Q: The target is the polysaccharide export protein N-terminal domain-containing protein from Rhodopirellula baltica: MQPDDVLLVESSTDPDSINRRATVLADGVITLPAVGNMPVSGKSLPAVDQALTKAYQKSHANPGIQVYRADVSAPHDW

The starting antibody Fv, numbered sequentially along each chain, is: VH: EVQLVQSGPELKKPGASVKVSCKASGYTREDSYVNWVRQAPGQGLEWMGWIDVGDGTPTYADDFKGRFVFSLDTSVSTAYLQISSLKAEDTAVYYCERVSTNVNWGQGTLVTVSS VL: DIQVTQSPSSLSASVGDRVTITCITSTDSEGFINWYQQKPGKVPKLLISGHSNLLPGVPSRFSGSGSGTDFTLTISSLQPEDVATYYCLQFWQHSQTFGQGTKVEIK

The predicted pose of the binder on its target:
Amino acid sequence: MQPDDVLLVESSTDPDSINRRATVLADGVITLPAVGNMPVSGKSLPAVDQALTKAYQKSHANPGIQVYRADVSAPHDW
Amino acid sequence: EVQLVQSGPELKKPGASVKVSCKASGYTREDSYVNWVRQAPGQGLEWMGWIDVGDGTPTYADDFKGRFVFSLDTSVSTAYLQISSLKAEDTAVYYCERVSTNVNWGQGTLVTVSS
Amino acid sequence: DIQVTQSPSSLSASVGDRVTITCITSTDSEGFINWYQQKPGKVPKLLISGHSNLLPGVPSRFSGSGSGTDFTLTISSLQPEDVATYYCLQFWQHSQTFGQGTKVEIK
């Protein structure tokens, strides 16, 4: 992941609280509800997924996290 | 481009309080955050914590839990740092740094605490 | 305890010299390092994010490298305008830690 990339963070168990479109900021982090700032620059999508799953497990026993890279030319409804 | 303008220098006595403002000109994004960083005279940078612009949740470094409070007033695009029970060791320049798809620094606010 | 140690604390070099600043972190995870420049009397400026990514407008003589706990900022050919104090910043969990800084001067 690199600055300006857009990630889609989805939860199968609590989408209303967790689902977020997150832009990788200039310093290499994304901002997410409840977990705050997460460093993602230079990490693969699986590594980001694993880190986010671990972070959300502090408040969700099974957060059901999936992470996608958004196509910056195509809108996403959420 | 976003510019950050901080409030002017402060001269305070020990035990007083101070509130430093950091106003963003131009559009600010929800997916951004503001760091507070201080620099005592002749010393290095010290990260104090951040506040999430999207939900206003502050996070404080361990040494800054207590007397330091971060807040936002999104209606005027302004972040605040409040320091209570000022000590001489709080004498420093205080910077706000807004991180979005760009990084912007305020010009710094000198807070001097002396008897 | 999270510790971020820069070396050297200061250095003096000639214009055109290759300058290397190291940053050693105490974290066990794959934390990443950002590099900041603060010229005398100026506000800090982010140079490099994610240990190796140059921000727009940063001269190509600056580069970052490293992994694990050992990270390096390199200036391939020191210029007079590079006189500054350089800081590494480690992101870990929900916290950040600056190194103590490295003051770079021209002989």

A: All structures and binding effects here are computed rather than measured.

Q: What happens with heavy-chain Val99 to His and light-chain Glu30 to Asp?

A: Computed binding goes down sharply. Val99, in CDR-H3, rests against target Leu25 and Asp27, while Glu30, in CDR-L1, only grazes target Lys43. The variant has no reliable placement. A bulky, polar histidine may fit poorly beside the leucine, but either mutation could be responsible.

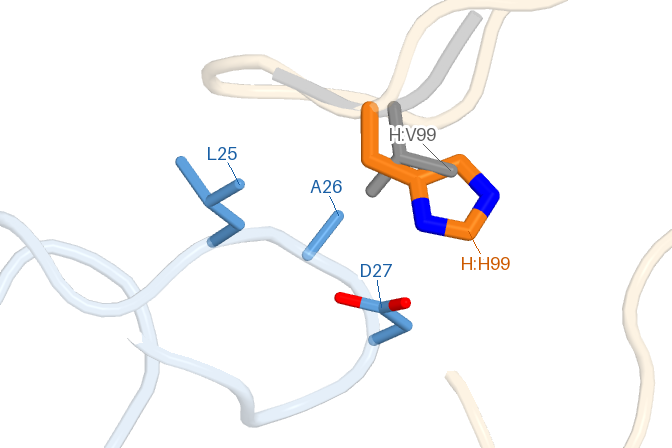
Heavy-chain Val99 to His near target Leu25, Ala26 and Asp27, with the old side chain gray, the new one orange and the target blue. These views use one predicted model apiece and draw its polar contacts as dashes; the discussion ignores those that don't recur across predictions.

Q: What about heavy-chain Asp31 to Glu and Val99 to Ile?

A: The pair is predicted to be advantageous and becomes the reference, the design that further mutations build on and are compared with. In CDR-H1, Asp31 hardly reaches the target, whereas the longer Glu31 lies against target Ala22 and Thr23 and hydrogen-bonds to that threonine's backbone and side chain. Ile99 keeps valine's partners. Heavy-chain Asp52 gains a hydrogen bond to target Thr31, while light-chain His94 loses one to the backbone of target Val35. Extra reach plausibly helps, though neither mutation can be credited alone.

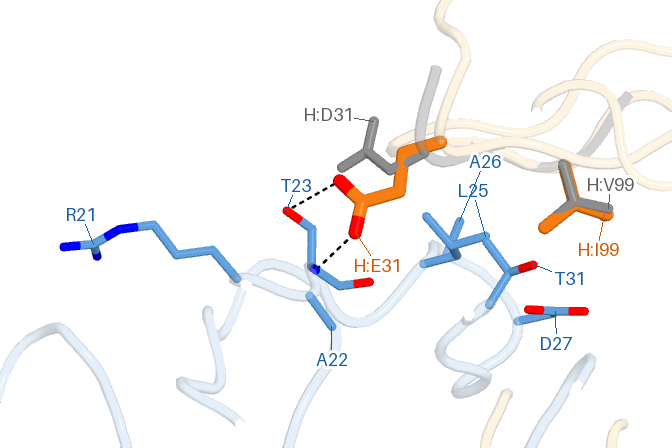
Heavy-chain Asp31 to Glu and Val99 to Ile, with target Ala22, Thr23, Leu25 and Asp27.

Q: And heavy-chain Tyr33 to Val?

A: This is expected to reduce affinity greatly. The CDR-H1 tyrosine covers target Leu25, Asp27, Val29 and Asn37 and hydrogen-bonds to Asp27. Valine retains only Leu25, and the antibody shifts. A new salt bridge from light-chain Glu30 to target Lys43 apparently cannot replace the ring and its hydroxyl.

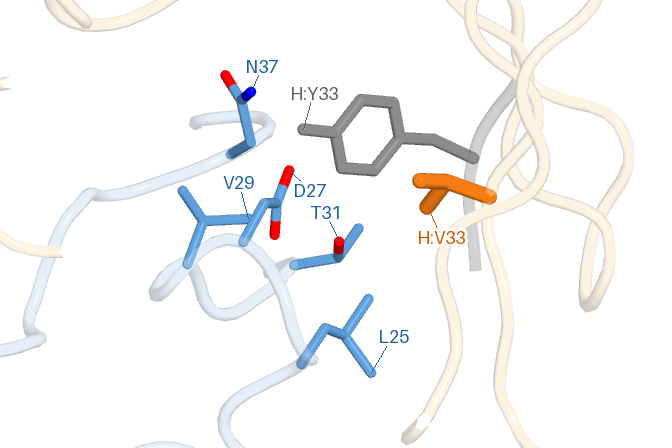
Heavy-chain Tyr33 to Val, with target Leu25, Asp27, Val29 and Asn37.

Q: How do heavy-chain Asp52 to Tyr and Thr101 to Leu fare?

A: They are predicted to be tolerated, with no clear gain, so the reference stays. In CDR-H2, Tyr52 replaces the hydrogen bond to target Thr31 with packing. In CDR-H3, Leu101 skims the surface much as threonine does. The light chain gains the Glu30 salt bridge and a contact from Phe91 to target Asn37, perhaps offset by lost contacts at target Ala26 and Asp27.

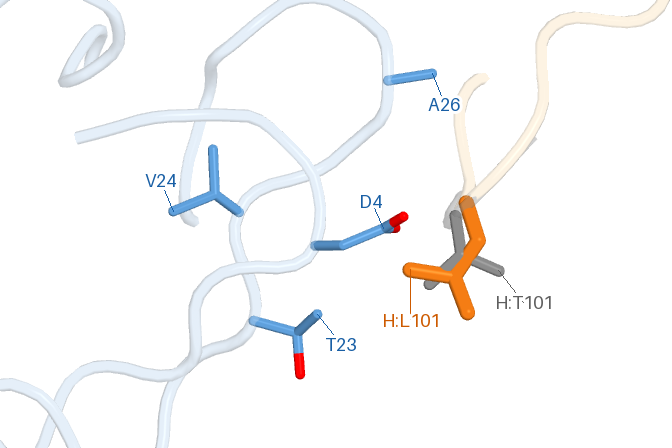
Heavy-chain Thr101 to Leu, with target Asp4, Thr23, Val24 and Ala26.

Q: What comes of heavy-chain Ser32 to Arg and Asn102 to Ala?

A: Computed binding falls steeply, and no convincing complex emerges. Ser32, in CDR-H1, only brushes target Leu25 and Thr31, as Asn102, in CDR-H3, does target Ala26. Such faint contacts explain little, though arginine may be too large here.

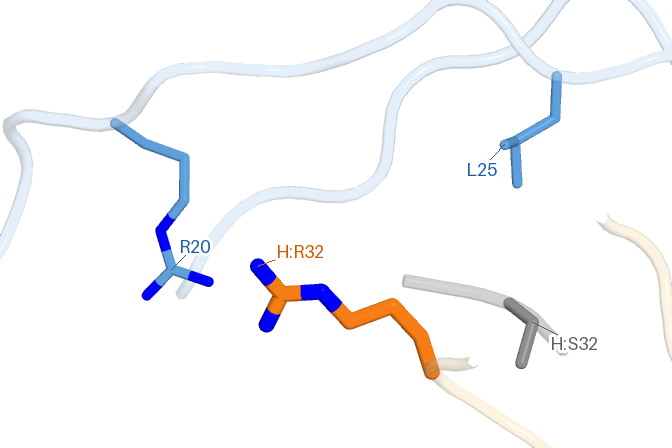
Heavy-chain Ser32 to Arg, with target Arg20 and Leu25.

Q: This step pairs heavy-chain Ile99 to Thr with light-chain Gly50 to Ser. What is the result?

A: It is predicted to be very damaging, leaving the binding geometry uncertain. Threonine puts a hydroxyl where isoleucine offers hydrocarbon to target Leu25 and Asp27. Gly50, in CDR-L2, is just within reach of target Ser41 and may lack room for a side chain. The two effects cannot be separated.

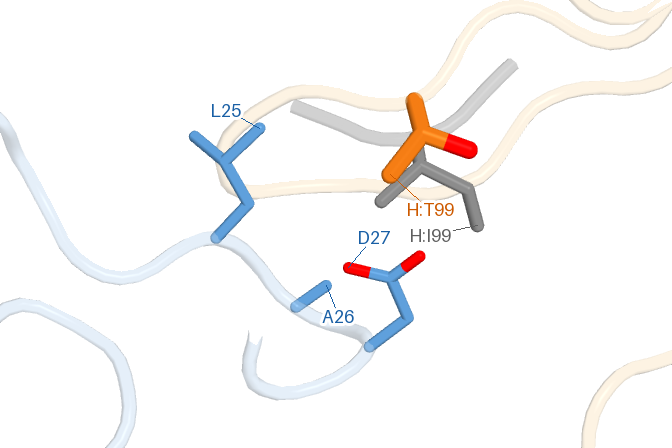
Heavy-chain Ile99 to Thr, with target Leu25, Ala26 and Asp27.

Q: What about heavy-chain Tyr33 to Asp with light-chain Leu55 to Phe?

A: Expected affinity is greatly reduced, with no dependable bound structure. Aspartate removes the broad tyrosine contact and would put a negative charge near target Asp27. Leu55, in CDR-L2, scarcely meets target Ala26. Given the valine result, losing tyrosine is the likelier cause.

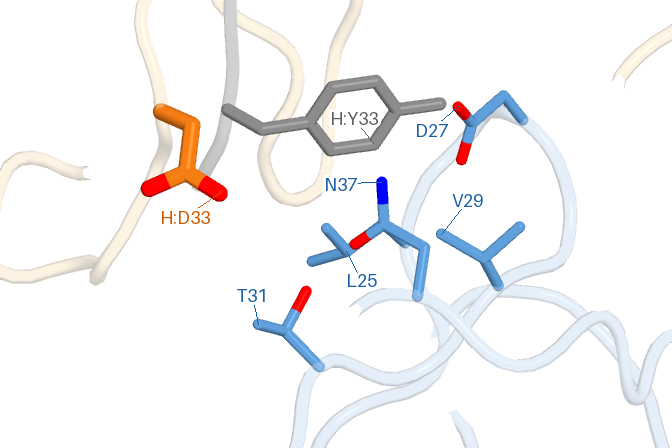
Heavy-chain Tyr33 to Asp, with target Leu25, Asp27, Val29 and Asn37.

Q: And heavy-chain Trp50 to Asn with light-chain Leu55 to Trp?

A: Computed binding goes down. Trp50, in CDR-H2, leans on target Asn37, which the smaller asparagine hardly reaches. Trp55 gains packing against target Pro3 and Ala26, but light-chain framework residues Leu46 and Ser49 lose theirs against target Asp27. The added contact seems not to repay these losses.

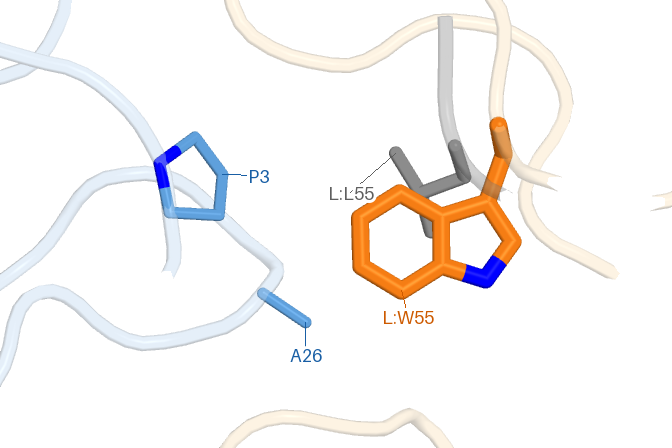
Light-chain Leu55 to Trp, with target Pro3 and Ala26.

Q: What do heavy-chain Ser32 to Ala and light-chain Gln96 to Leu do?

A: They are expected to enhance affinity, and both enter the reference. Like serine, Ala32 only grazes target Leu25 and Thr31, and position 96, in CDR-L3, has no consistent target contact before or after. Light-chain Glu30 gains its salt bridge to target Lys43 and Phe91 reaches target Asn37, while Ser49 loses a hydrogen bond to the backbone of target Ala26. The same changes occur in the tolerated Tyr52 and Leu101 variant, so contacts alone do not explain the gain.

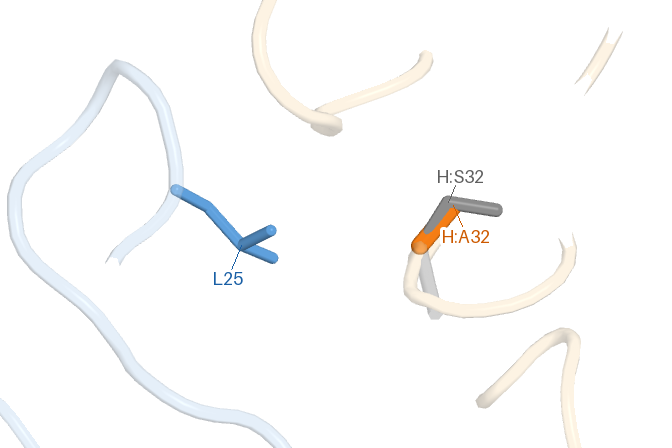
Heavy-chain Ser32 to Ala, with target Leu25.

Q: How about heavy-chain Glu31 to Leu and Thr101 to Ala?

A: This step is predicted to be severely damaging, and the antibody cannot be placed with confidence. A leucine side chain cannot make glutamate's hydrogen bonds to target Thr23. That is a plausible cause, although Thr101, despite its faint contacts, might help shape CDR-H3.

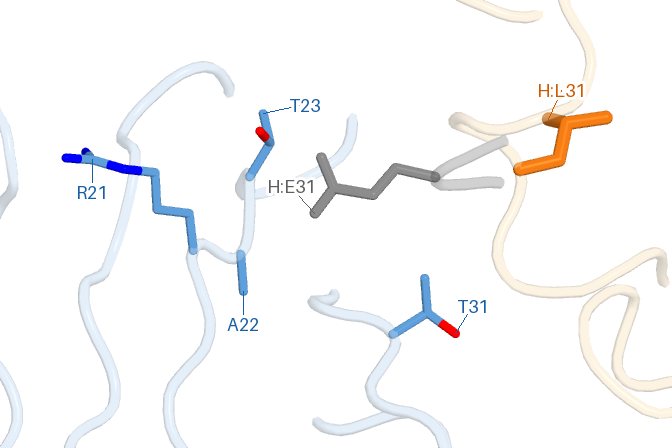
Heavy-chain Glu31 to Leu, overlaid on the earlier design's pose, with target Arg21, Ala22, Thr23 and Thr31.

Q: And heavy-chain Thr101 to Pro by itself?

A: Computed binding drops heavily, with no trustworthy complex. Thr101 only skims target Asp4, Thr23, Leu25 and Ala26, so the cause may lie in the loop. Proline restricts the backbone right beside heavy-chain Ser100, which makes a backbone-to-backbone hydrogen bond with target Ala26.

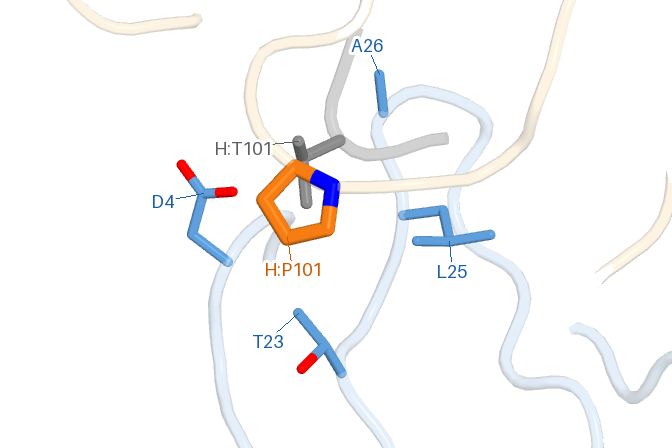
Heavy-chain Thr101 to Pro, with target Asp4, Thr23, Leu25 and Ala26.

Q: What follows from heavy-chain Ala32 to Gly and Ser100 to Asn?

A: A large reduction in affinity is expected. Asn100 keeps the backbone bond to target Ala26, and Gly32 still brushes target Leu25. However, heavy-chain Glu31 loses its packing on target Thr23 and its bond to that backbone, and heavy-chain Asp52 loses its bond to target Thr31. Glycine may loosen CDR-H1, or asparagine may nudge the interface.

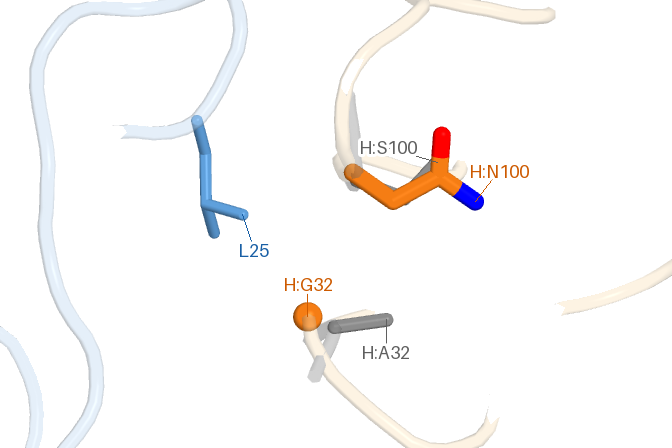
Heavy-chain Ser100 to Asn and Ala32 to Gly, with target Leu25.

Q: What about heavy-chain Ser100 to Gly with light-chain Phe32 to Leu?

A: Together they are predicted to be highly damaging. Gly100 preserves the backbone bond. Phe32, in CDR-L1, spreads across target Asp27, Gly28, Val29, Pro39 and Ser41, while leucine holds only Pro39. Heavy-chain Tyr33 also lets go of target Val29, and heavy-chain Asp52 of target Thr31. A flat ring probably suits this patch better, though glycine's flexibility could contribute.

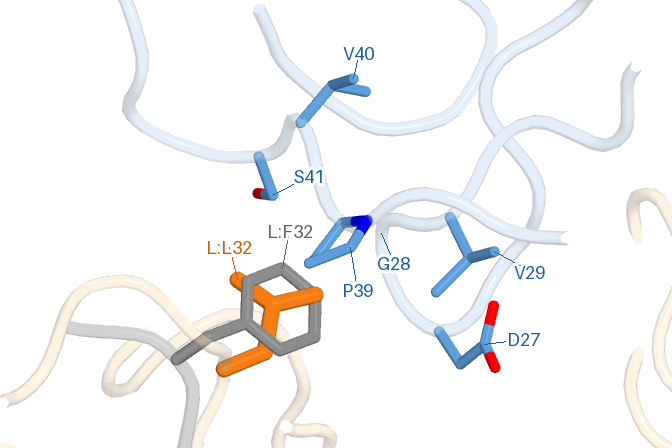
Light-chain Phe32 to Leu, with target Asp27, Gly28, Val29, Pro39 and Ser41.

Q: How does heavy-chain Ser100 to Arg do?

A: Computed binding goes far down, and no reliable arrangement is found. Serine bonds to target Ala26 through its backbone, yet the side chain evidently matters. Arginine may simply not fit.

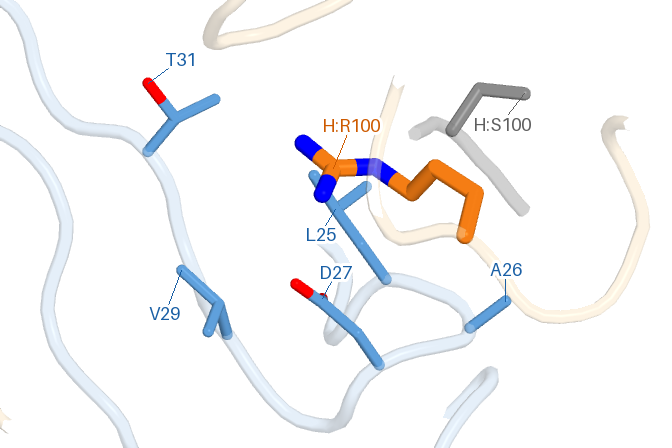
Heavy-chain Ser100 to Arg, overlaid on the earlier design's pose, with target Leu25, Ala26, Asp27 and Val29.

Q: And heavy-chain Asp52 to Asn?

A: This mutation is predicted to be advantageous and joins the reference. The hydrogen bond moves from target Thr31 to target Asn37, which heavy-chain Tyr33 and Trp50 already touch. An amide can both donate and accept hydrogen bonds, which may suit that partner. Removing the charge may not be enough, since the variant with neutral Tyr52 shows no gain.

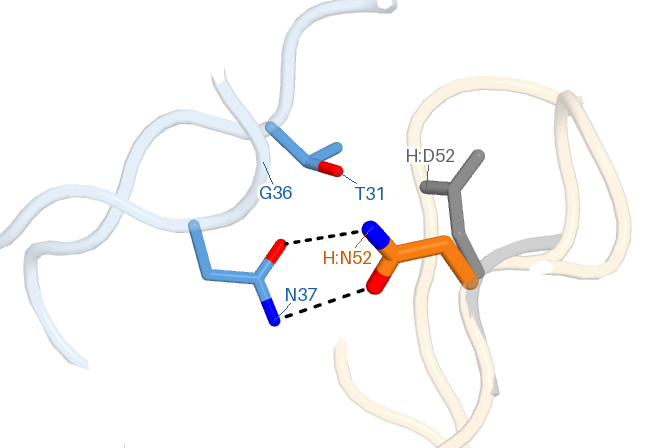
Heavy-chain Asp52 to Asn, with target Thr31, Gly36 and Asn37.

Q: What happens with light-chain Phe32 to Tyr and Asn53 to Asp?

A: They are expected to reduce affinity severely. In the reference, Phe32 lies on target Gly28, Val29 and Pro39, and Asn53, in CDR-L2, hydrogen-bonds to target Gln2 and Ser41. In the variant the antibody moves, neither new residue holds a lasting contact, and light-chain Asn34 loses its bond to the backbone of target Asp27. The added hydroxyl, the new charge or both may be hard to accommodate.

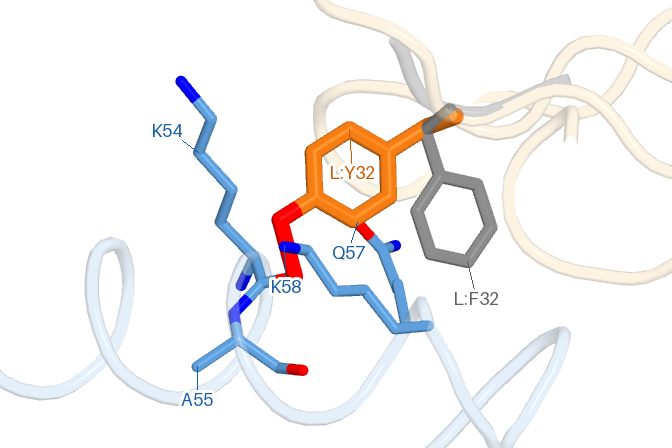
Light-chain Phe32 to Tyr, with the earlier binder overlaid on the variant's pose, and target Lys54, Ala55, Gln57 and Lys58.

Q: Which design is best overall?

A: It carries heavy-chain Glu31, Ala32, Asn52 and Ile99 with light-chain Leu96. Its computed binding is far better than the starting design's, and its interface is modelled with confidence: VH: EVQLVQSGPELKKPGASVKVSCKASGYTREEAYVNWVRQAPGQGLEWMGWINVGDGTPTYADDFKGRFVFSLDTSVSTAYLQISSLKAEDTAVYYCERISTNVNWGQGTLVTVSS VL: DIQVTQSPSSLSASVGDRVTITCITSTDSEGFINWYQQKPGKVPKLLISGHSNLLPGVPSRFSGSGSGTDFTLTISSLQPEDVATYYCLQFWQHSLTFGQGTKVEIK

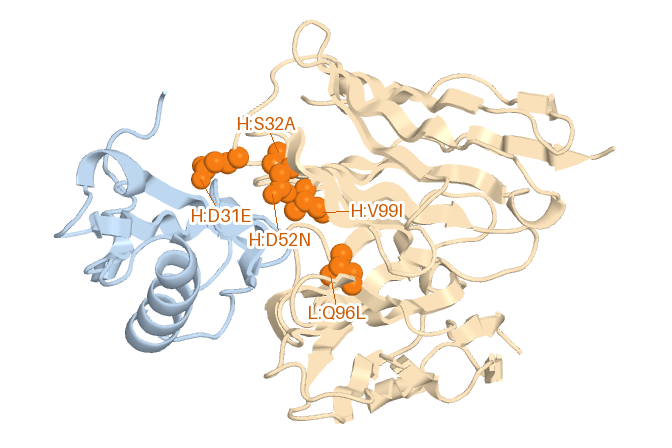
The whole final complex, with the target pale blue, the binder pale orange and side chains that differ from the start as orange spheres.

Q: What does this target want from a binder?

A: The predictions favor aromatic and nonpolar cover over target Leu25 to Val29, Asn37 and Pro39. Heavy-chain Tyr33 has the most direct support, joined by heavy-chain Trp50 and Ile99 and light-chain Phe32 and Phe91.

Around that patch they favor well-placed polar groups. On the heavy chain, Glu31 reaches target Thr23, Asn52 pairs with target Asn37, and the Ser100 backbone meets target Ala26. On the light chain, Asn34 bonds to the backbone of target Asp27, Asn53 to target Gln2 and Ser41, and Glu30 pairs with target Lys43.

On the heavy chain, the predictions argue against shrinking Tyr33, against arginine at 100 and against proline at 101. With less certainty, because the mutations come in pairs, they also disfavor leucine at heavy-chain 31, arginine or glycine at 32, asparagine at 50 and polar residues at 99, as well as replacing light-chain Phe32.